# Redesigning a nanobody against a Fructobacillus head-tail connector protein

The target is a head-tail connector protein from Fructobacillus: MLVSIDKLKLSLRIDSSADDTLLTGYSTAAESYIKNAIGYDYDDFYTEERVKPLFTTAVIALASSYYTFRTSLSLVQSYPVDVAVESIIGQLRGEYVLFEEAKNADKSK

The starting nanobody, numbered sequentially like the target, is: QLQLVESGGGLVQAGGSMRLSCAASRNVEFELMGWHRQAPGKQRELVAKILGEIIDYADSVKGRFTISRDNTKNTVYLQMNSLKVEDTAVYYCAAPDFLKRKTYWGQGTQVTVSS

All structures and binding outcomes here are computed predictions, with no measurements behind them.

## Step 1

Grafting Gly34 to Leu, Asp97 to Arg and Phe98 to Arg onto the starting nanobody greatly loosens its predicted grip. Phe98 originally lies against target Leu62, Tyr66, Tyr79 and Val81, a patch that probably suits a charge poorly. The variant has no reliable pose to confirm this.

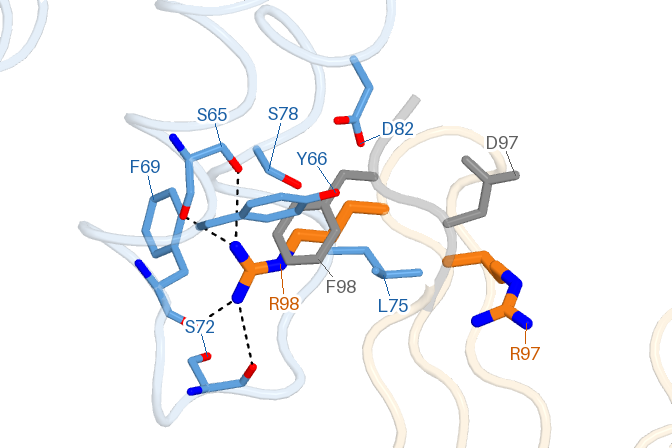
Phe98 to Arg and Asp97 to Arg near target Tyr66 and Phe69, with old side chains gray, new ones orange and target residues blue. Here and below, any dashes link polar atoms that lie close in one sampled model; a bond that most other predictions lack is treated as absent in the text.

## Step 2

With Phe30 to Tyr, Leu32 to Glu and Leu99 to Val, predicted binding is enhanced, and this becomes the incumbent. In CDR3, Val99 keeps leucine's contacts with target Tyr33 and Val85 and adds Leu62 and Glu86, while binder Asp97 gains packing and a hydrogen bond with that tyrosine. The shorter side chain may let the loop settle closer, though it is not tested alone. In CDR1, Tyr30 keeps target Ser32 but trades Tyr33 and Asn36 for Ala29, and Glu32 makes no lasting contact.

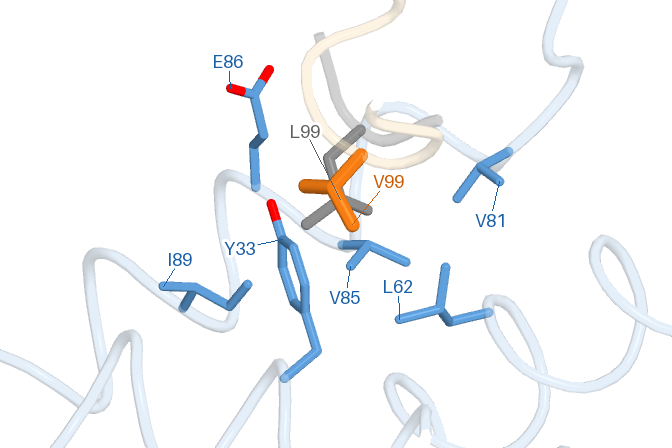
Leu99 to Val beside target Tyr33, Leu62, Val85 and Glu86.

## Step 3

Tyr30 to Arg, Glu31 to Ala and Val99 to Tyr render the modelled binder far less sticky. No trustworthy pose emerges. Tyrosine may be too large for valine's niche, and alanine would shorten a side chain that rests on target Tyr33.

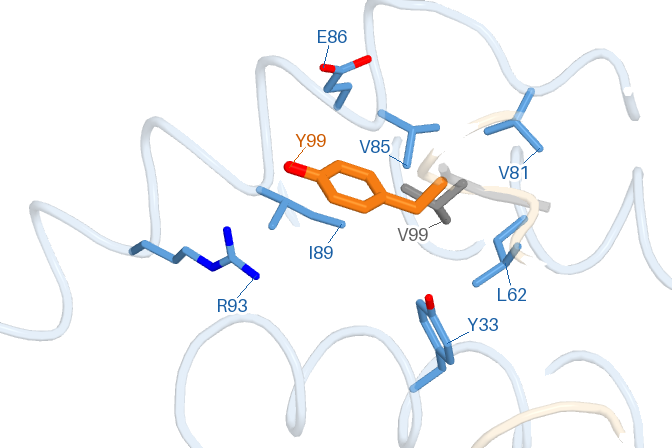
Val99 to Tyr near target Tyr33, Leu62 and Val85.

## Step 4

The predicted affinity conferred by Tyr30 to Leu, Val99 to Phe and Lys102 to Asn trails the incumbent's by a wide margin. The variant cannot be placed reliably. Lys102 only grazes target Gln77, so I suspect the ring added at 99 or the one removed at 30.

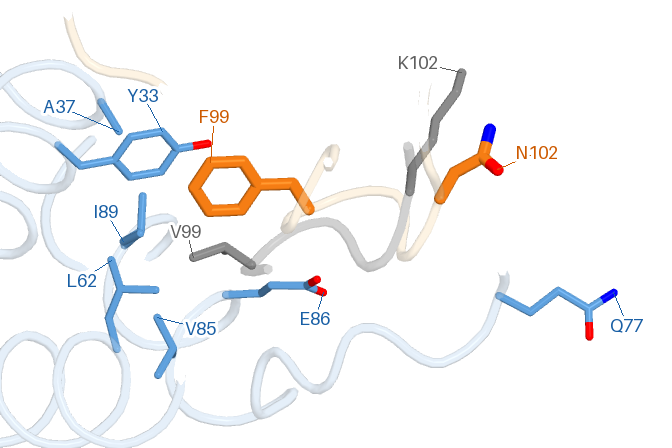
Val99 to Phe and Lys102 to Asn near target Tyr33, Gln77 and Val85.

## Step 5

Introducing Val99 to Met, Arg101 to Lys and Lys102 to Thr sharply weakens the computed grip. Methionine keeps target Tyr33 and reaches Ile89, but leaves Leu62, Val85 and Glu86. Lys101 lacks arginine's hydrogen bond to the target Val81 backbone, and binder Asp97 stops packing against target Tyr33. Preserving hydrophobicity and charge seems insufficient to seat this loop.

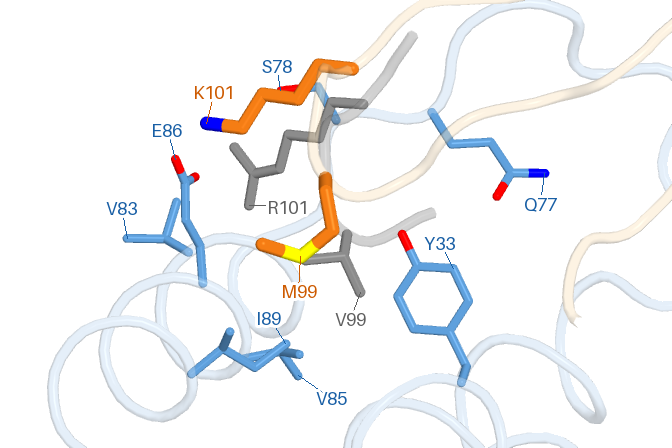
Val99 to Met and Arg101 to Lys near target Tyr33, Glu86 and Ile89.

## Step 6

In the presence of Tyr30 to Gly and Arg101 to Asn, predicted binding appears essentially unaffected, and the incumbent stays. Gly30 replaces packing against target Ala29 and Ser32 with a hydrogen bond from its backbone to target Tyr66. Asn101 bonds to the target backbone at Tyr79 instead of Val81. The new bonds may offset the losses.

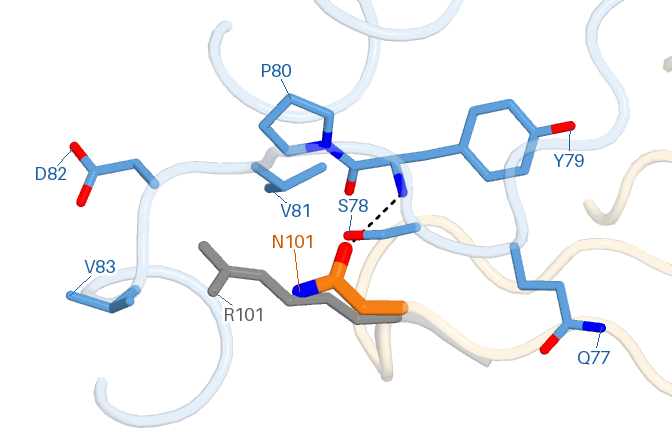
Arg101 to Asn beside target Tyr79 and Val81.

## Step 7

Lys49 to Glu, Leu51 to Ile and Thr103 to Ala make the binder much less sticky in the prediction. The pose shifts, with residue 49 bonding to the target backbone at Ser74 instead of Arg70. Ile51 loses target Ala29, and binder Phe98 loses target Ser65 and Tyr79. Charge reversal or altered branching in CDR2 may therefore unsettle CDR3 too.

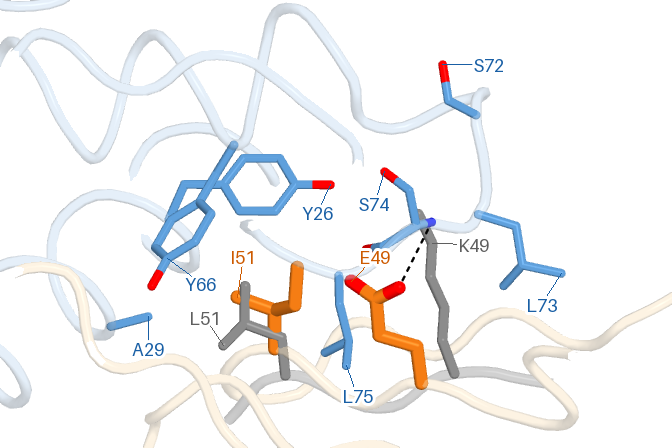
Lys49 to Glu and Leu51 to Ile near target Tyr26, Tyr66 and Ser74.

## Step 8

With Tyr30 to His, Lys49 to Glu and Ile54 to His, expected affinity falls far below the incumbent's, and no convincing complex forms. Ile54 normally covers target Leu22, Gly25 and Tyr26, where the more polar histidine may fit badly. Glu49 is again a suspect.

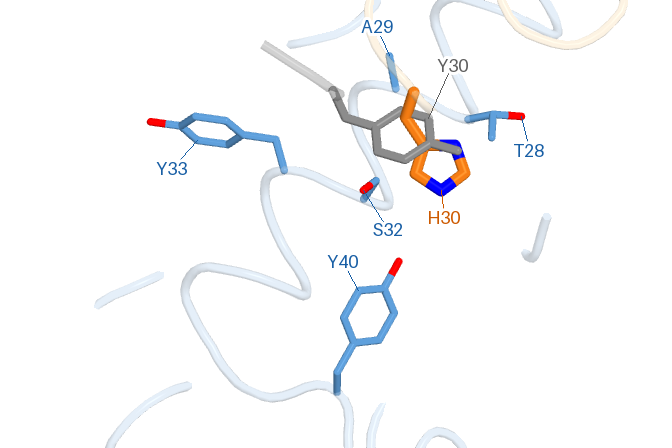
Tyr30 to His near target Ala29, Ser32 and Tyr33.

## Step 9

Grafting Ile54 to Met, Asp56 to Val and Asp97 to Tyr onto the incumbent greatly loosens its modelled grip. The binder shifts, Met54 leaves target Gly25 and Tyr26, and Tyr97 merely brushes target Tyr33, losing aspartate's hydrogen bond. Binder Lys49 also releases target Arg70. New contacts, from Val56 to target Thr71 and from Glu32 to target Leu75 and Val76, apparently cannot compensate.

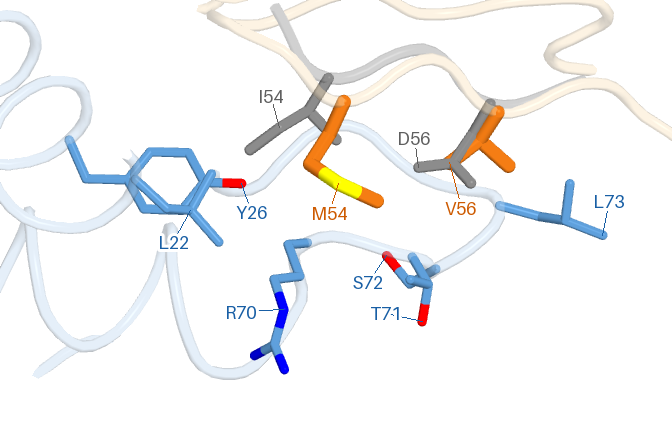
Ile54 to Met and Asp56 to Val near target Leu22, Arg70 and Thr71, with the old binder laid onto the new pose.

## Step 10

With Tyr30 to Asn, Leu51 to Lys and Asp97 to Arg, predicted binding is greatly diminished. There is no dependable pose, but lysine would bring charge to where Leu51 meets target Tyr26, Ala29 and Tyr66, and arginine could not accept a hydrogen bond as aspartate can.

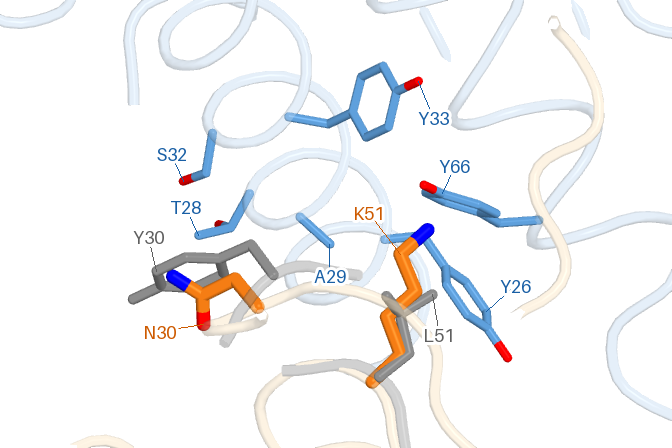
Leu51 to Lys and Tyr30 to Asn near target Tyr26, Ser32 and Tyr66, with the variant laid onto the earlier pose.

## Step 11

Glu31 to Met and Val99 to Leu render the modelled binder less sticky. Met31 loses target Tyr33, while Leu99 exchanges target Leu62 and Val85 for Ile89. Binder Asp97 loses its packing, as in step 5, suggesting that a longer residue at 99 displaces its neighbours.

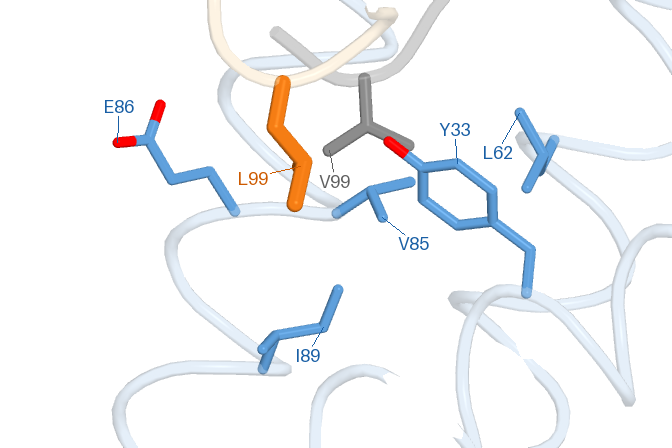
Val99 to Leu beside target Tyr33, Glu86 and Ile89.

## Step 12

The computed affinity conferred by Leu51 to Val, Asp56 to Gln and Val99 to Phe trails the incumbent's. Val51 no longer reaches target Ala29, Phe99 abandons valine's niche for target Ile89, and binder Asp97 lets go of target Tyr33. New CDR1 contacts with target Asn36, Tyr40 and Tyr79 may soften the loss.

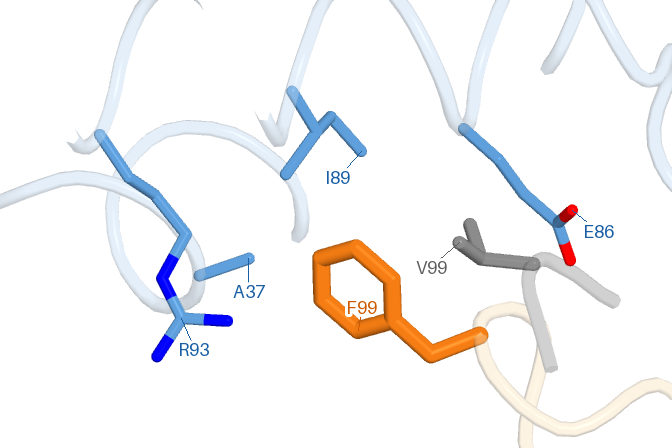
Val99 to Phe near target Glu86 and Ile89, with the old binder laid onto the new pose.

## Step 13

Adding Leu51 to Met, Val99 to Ile and Thr103 to Asn severely weakens the predicted grip. These changes look mild, and with no credible pose, contacts cannot explain the result. Exact shape may matter at 51 or 99.

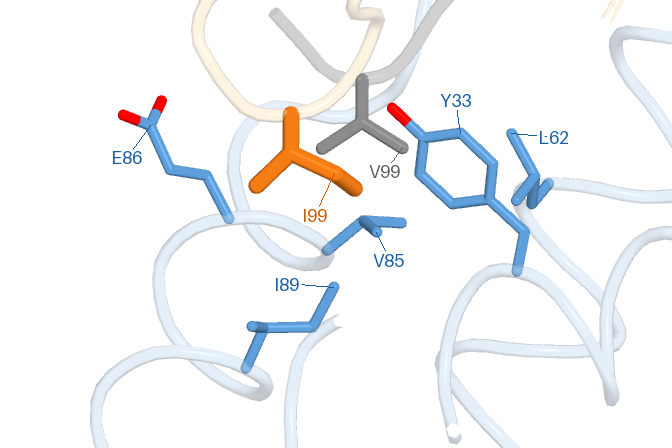
Val99 to Ile near target Tyr33, Leu62 and Val85.

## Step 14

In the presence of Asp97 to His, Phe98 to Ser and Thr103 to Ser, modelled binding appears much diminished. The pose is unresolved, but serine could hardly replace a ring spanning target Ser65, Tyr66, Phe69, Tyr79 and Val81, and histidine may disrupt the bond to target Tyr33.

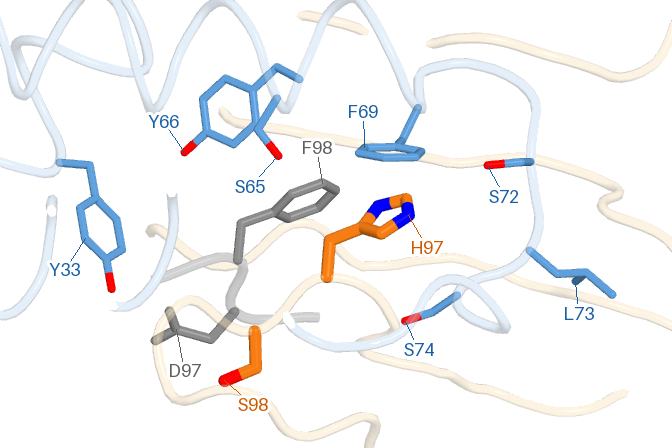
Phe98 to Ser and Asp97 to His near target Tyr33, Tyr66 and Phe69.

## Step 15

Glu31 to Leu, Phe98 to Trp and Lys102 to Glu render the binder stickier in the prediction, and all are carried forward. Trp98 meets the same residues as phenylalanine, and its larger ring may fill that aromatic patch better. Credit is uncertain, because Leu31 now offers target Tyr33 a hydrophobic partner and binder Tyr30 gains target Tyr33 and Asn36. Glu102 has no stable contact.

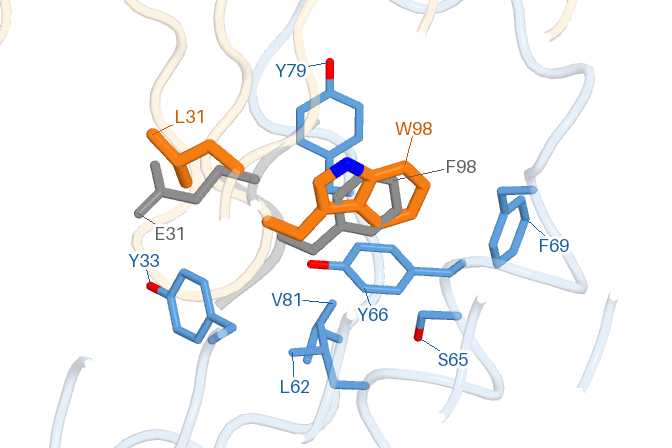
Phe98 to Trp and Glu31 to Leu near target Tyr33, Tyr66, Phe69 and Tyr79.

## Step 16

The predicted affinity conferred by Met33 to Val and Pro96 to Ser exceeds the incumbent's, so both are kept. Binder residue 33 has no persistent target contact before or after, and Ser96 gives up proline's packing against target Tyr79. The contacts do not explain the gain, though an effect on loop conformation is possible.

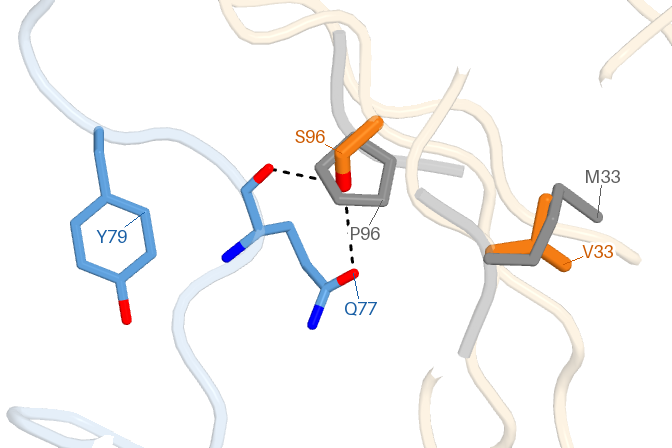
Pro96 to Ser and Met33 to Val, with target Gln77 and Tyr79.

## Step 17

Grafting Glu32 to Leu, Trp98 to Phe and Val99 to Leu onto the incumbent greatly loosens its expected grip. All three restore starting residues. Phe98 retains only target Tyr66 and Tyr79, Leu99 trades target Leu62 and Glu86 for Val81, and Leu32 makes no lasting contact. Poorer CDR3 packing is the likeliest cause.

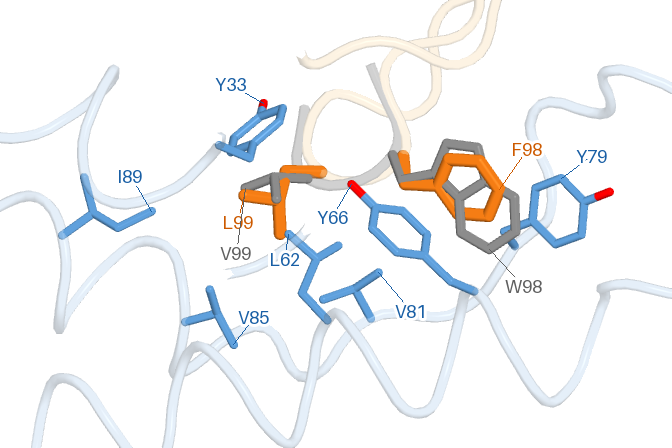
Trp98 to Phe and Val99 to Leu near target Tyr33, Tyr66 and Tyr79.

## Step 18

With Asp56 to Ile and Val99 to Asn, computed binding drops steeply despite added contacts with target Ser72 and Leu75. Residue 56 stays peripheral. Asn99 still touches target Tyr33 and bonds to it through its own backbone, but loses Leu62, Val85 and Glu86, suggesting that this niche needs a nonpolar occupant.

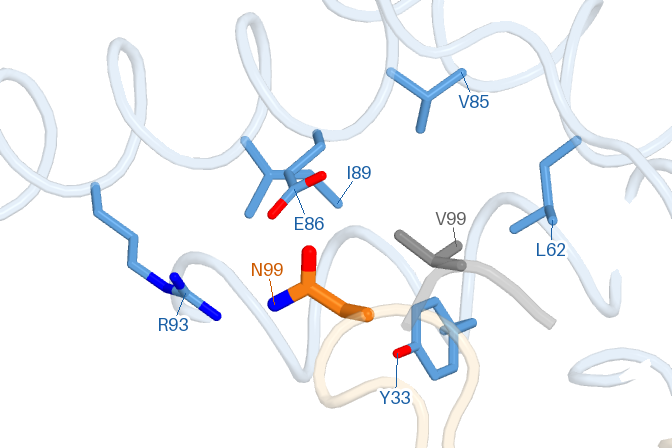
Val99 to Asn near target Tyr33, Leu62 and Val85.

## Step 19

Tyr30 to Asn, Ile54 to Glu and Asp97 to Val leave the modelled binder far less sticky, without a reliable pose. Glutamate would put charge beside target Leu22 and Tyr26, and valine's side chain cannot hydrogen-bond to target Tyr33. Losing the ring at 30 may also contribute.

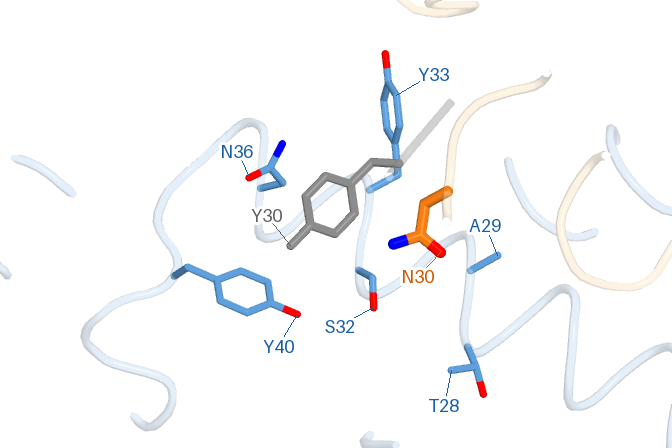
Tyr30 to Asn near target Ser32, Tyr33 and Asn36.

## What the predictions favor

The best design comes from step 16, combines the substitutions of steps 2, 15 and 16, and is predicted to bind far better than the start: QLQLVESGGGLVQAGGSMRLSCAASRNVEYLEVGWHRQAPGKQRELVAKILGEIIDYADSVKGRFTISRDNTKNTVYLQMNSLKVEDTAVYYCAASDWVKRETYWGQGTQVTVSS

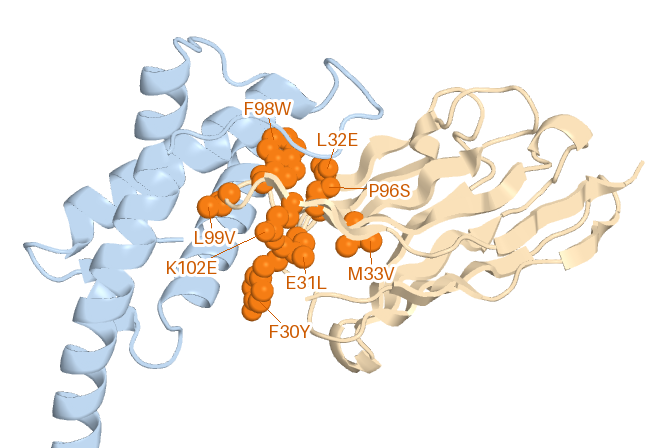
The final complex, with the target pale blue, the binder pale orange and side chains that differ from the start as orange spheres.

The predictions favor a closely fitted CDR3. Asp97 hydrogen-bonds to target Tyr33, a large aromatic at 98 lies against target Ser65, Tyr66, Phe69, Tyr79 and Val81, and compact, nonpolar Val99 sits among target Tyr33, Leu62, Val85 and Glu86.

In CDR2, they favor Lys49 bonding to the target Arg70 backbone, with aliphatic Leu51 and Ile54 along the target helix from Leu22 to Ala29. Binder Tyr30 covers target Ser32, Tyr33 and Asn36, although step 6 suggests its ring is negotiable.

Because substitutions always come in groups, these preferences are inferences. The predictions argue against enlarging residue 99 or making it polar, removing the ring at 98, replacing Asp97, reversing the charge at 49, and putting polar or charged side chains at 51 or 54.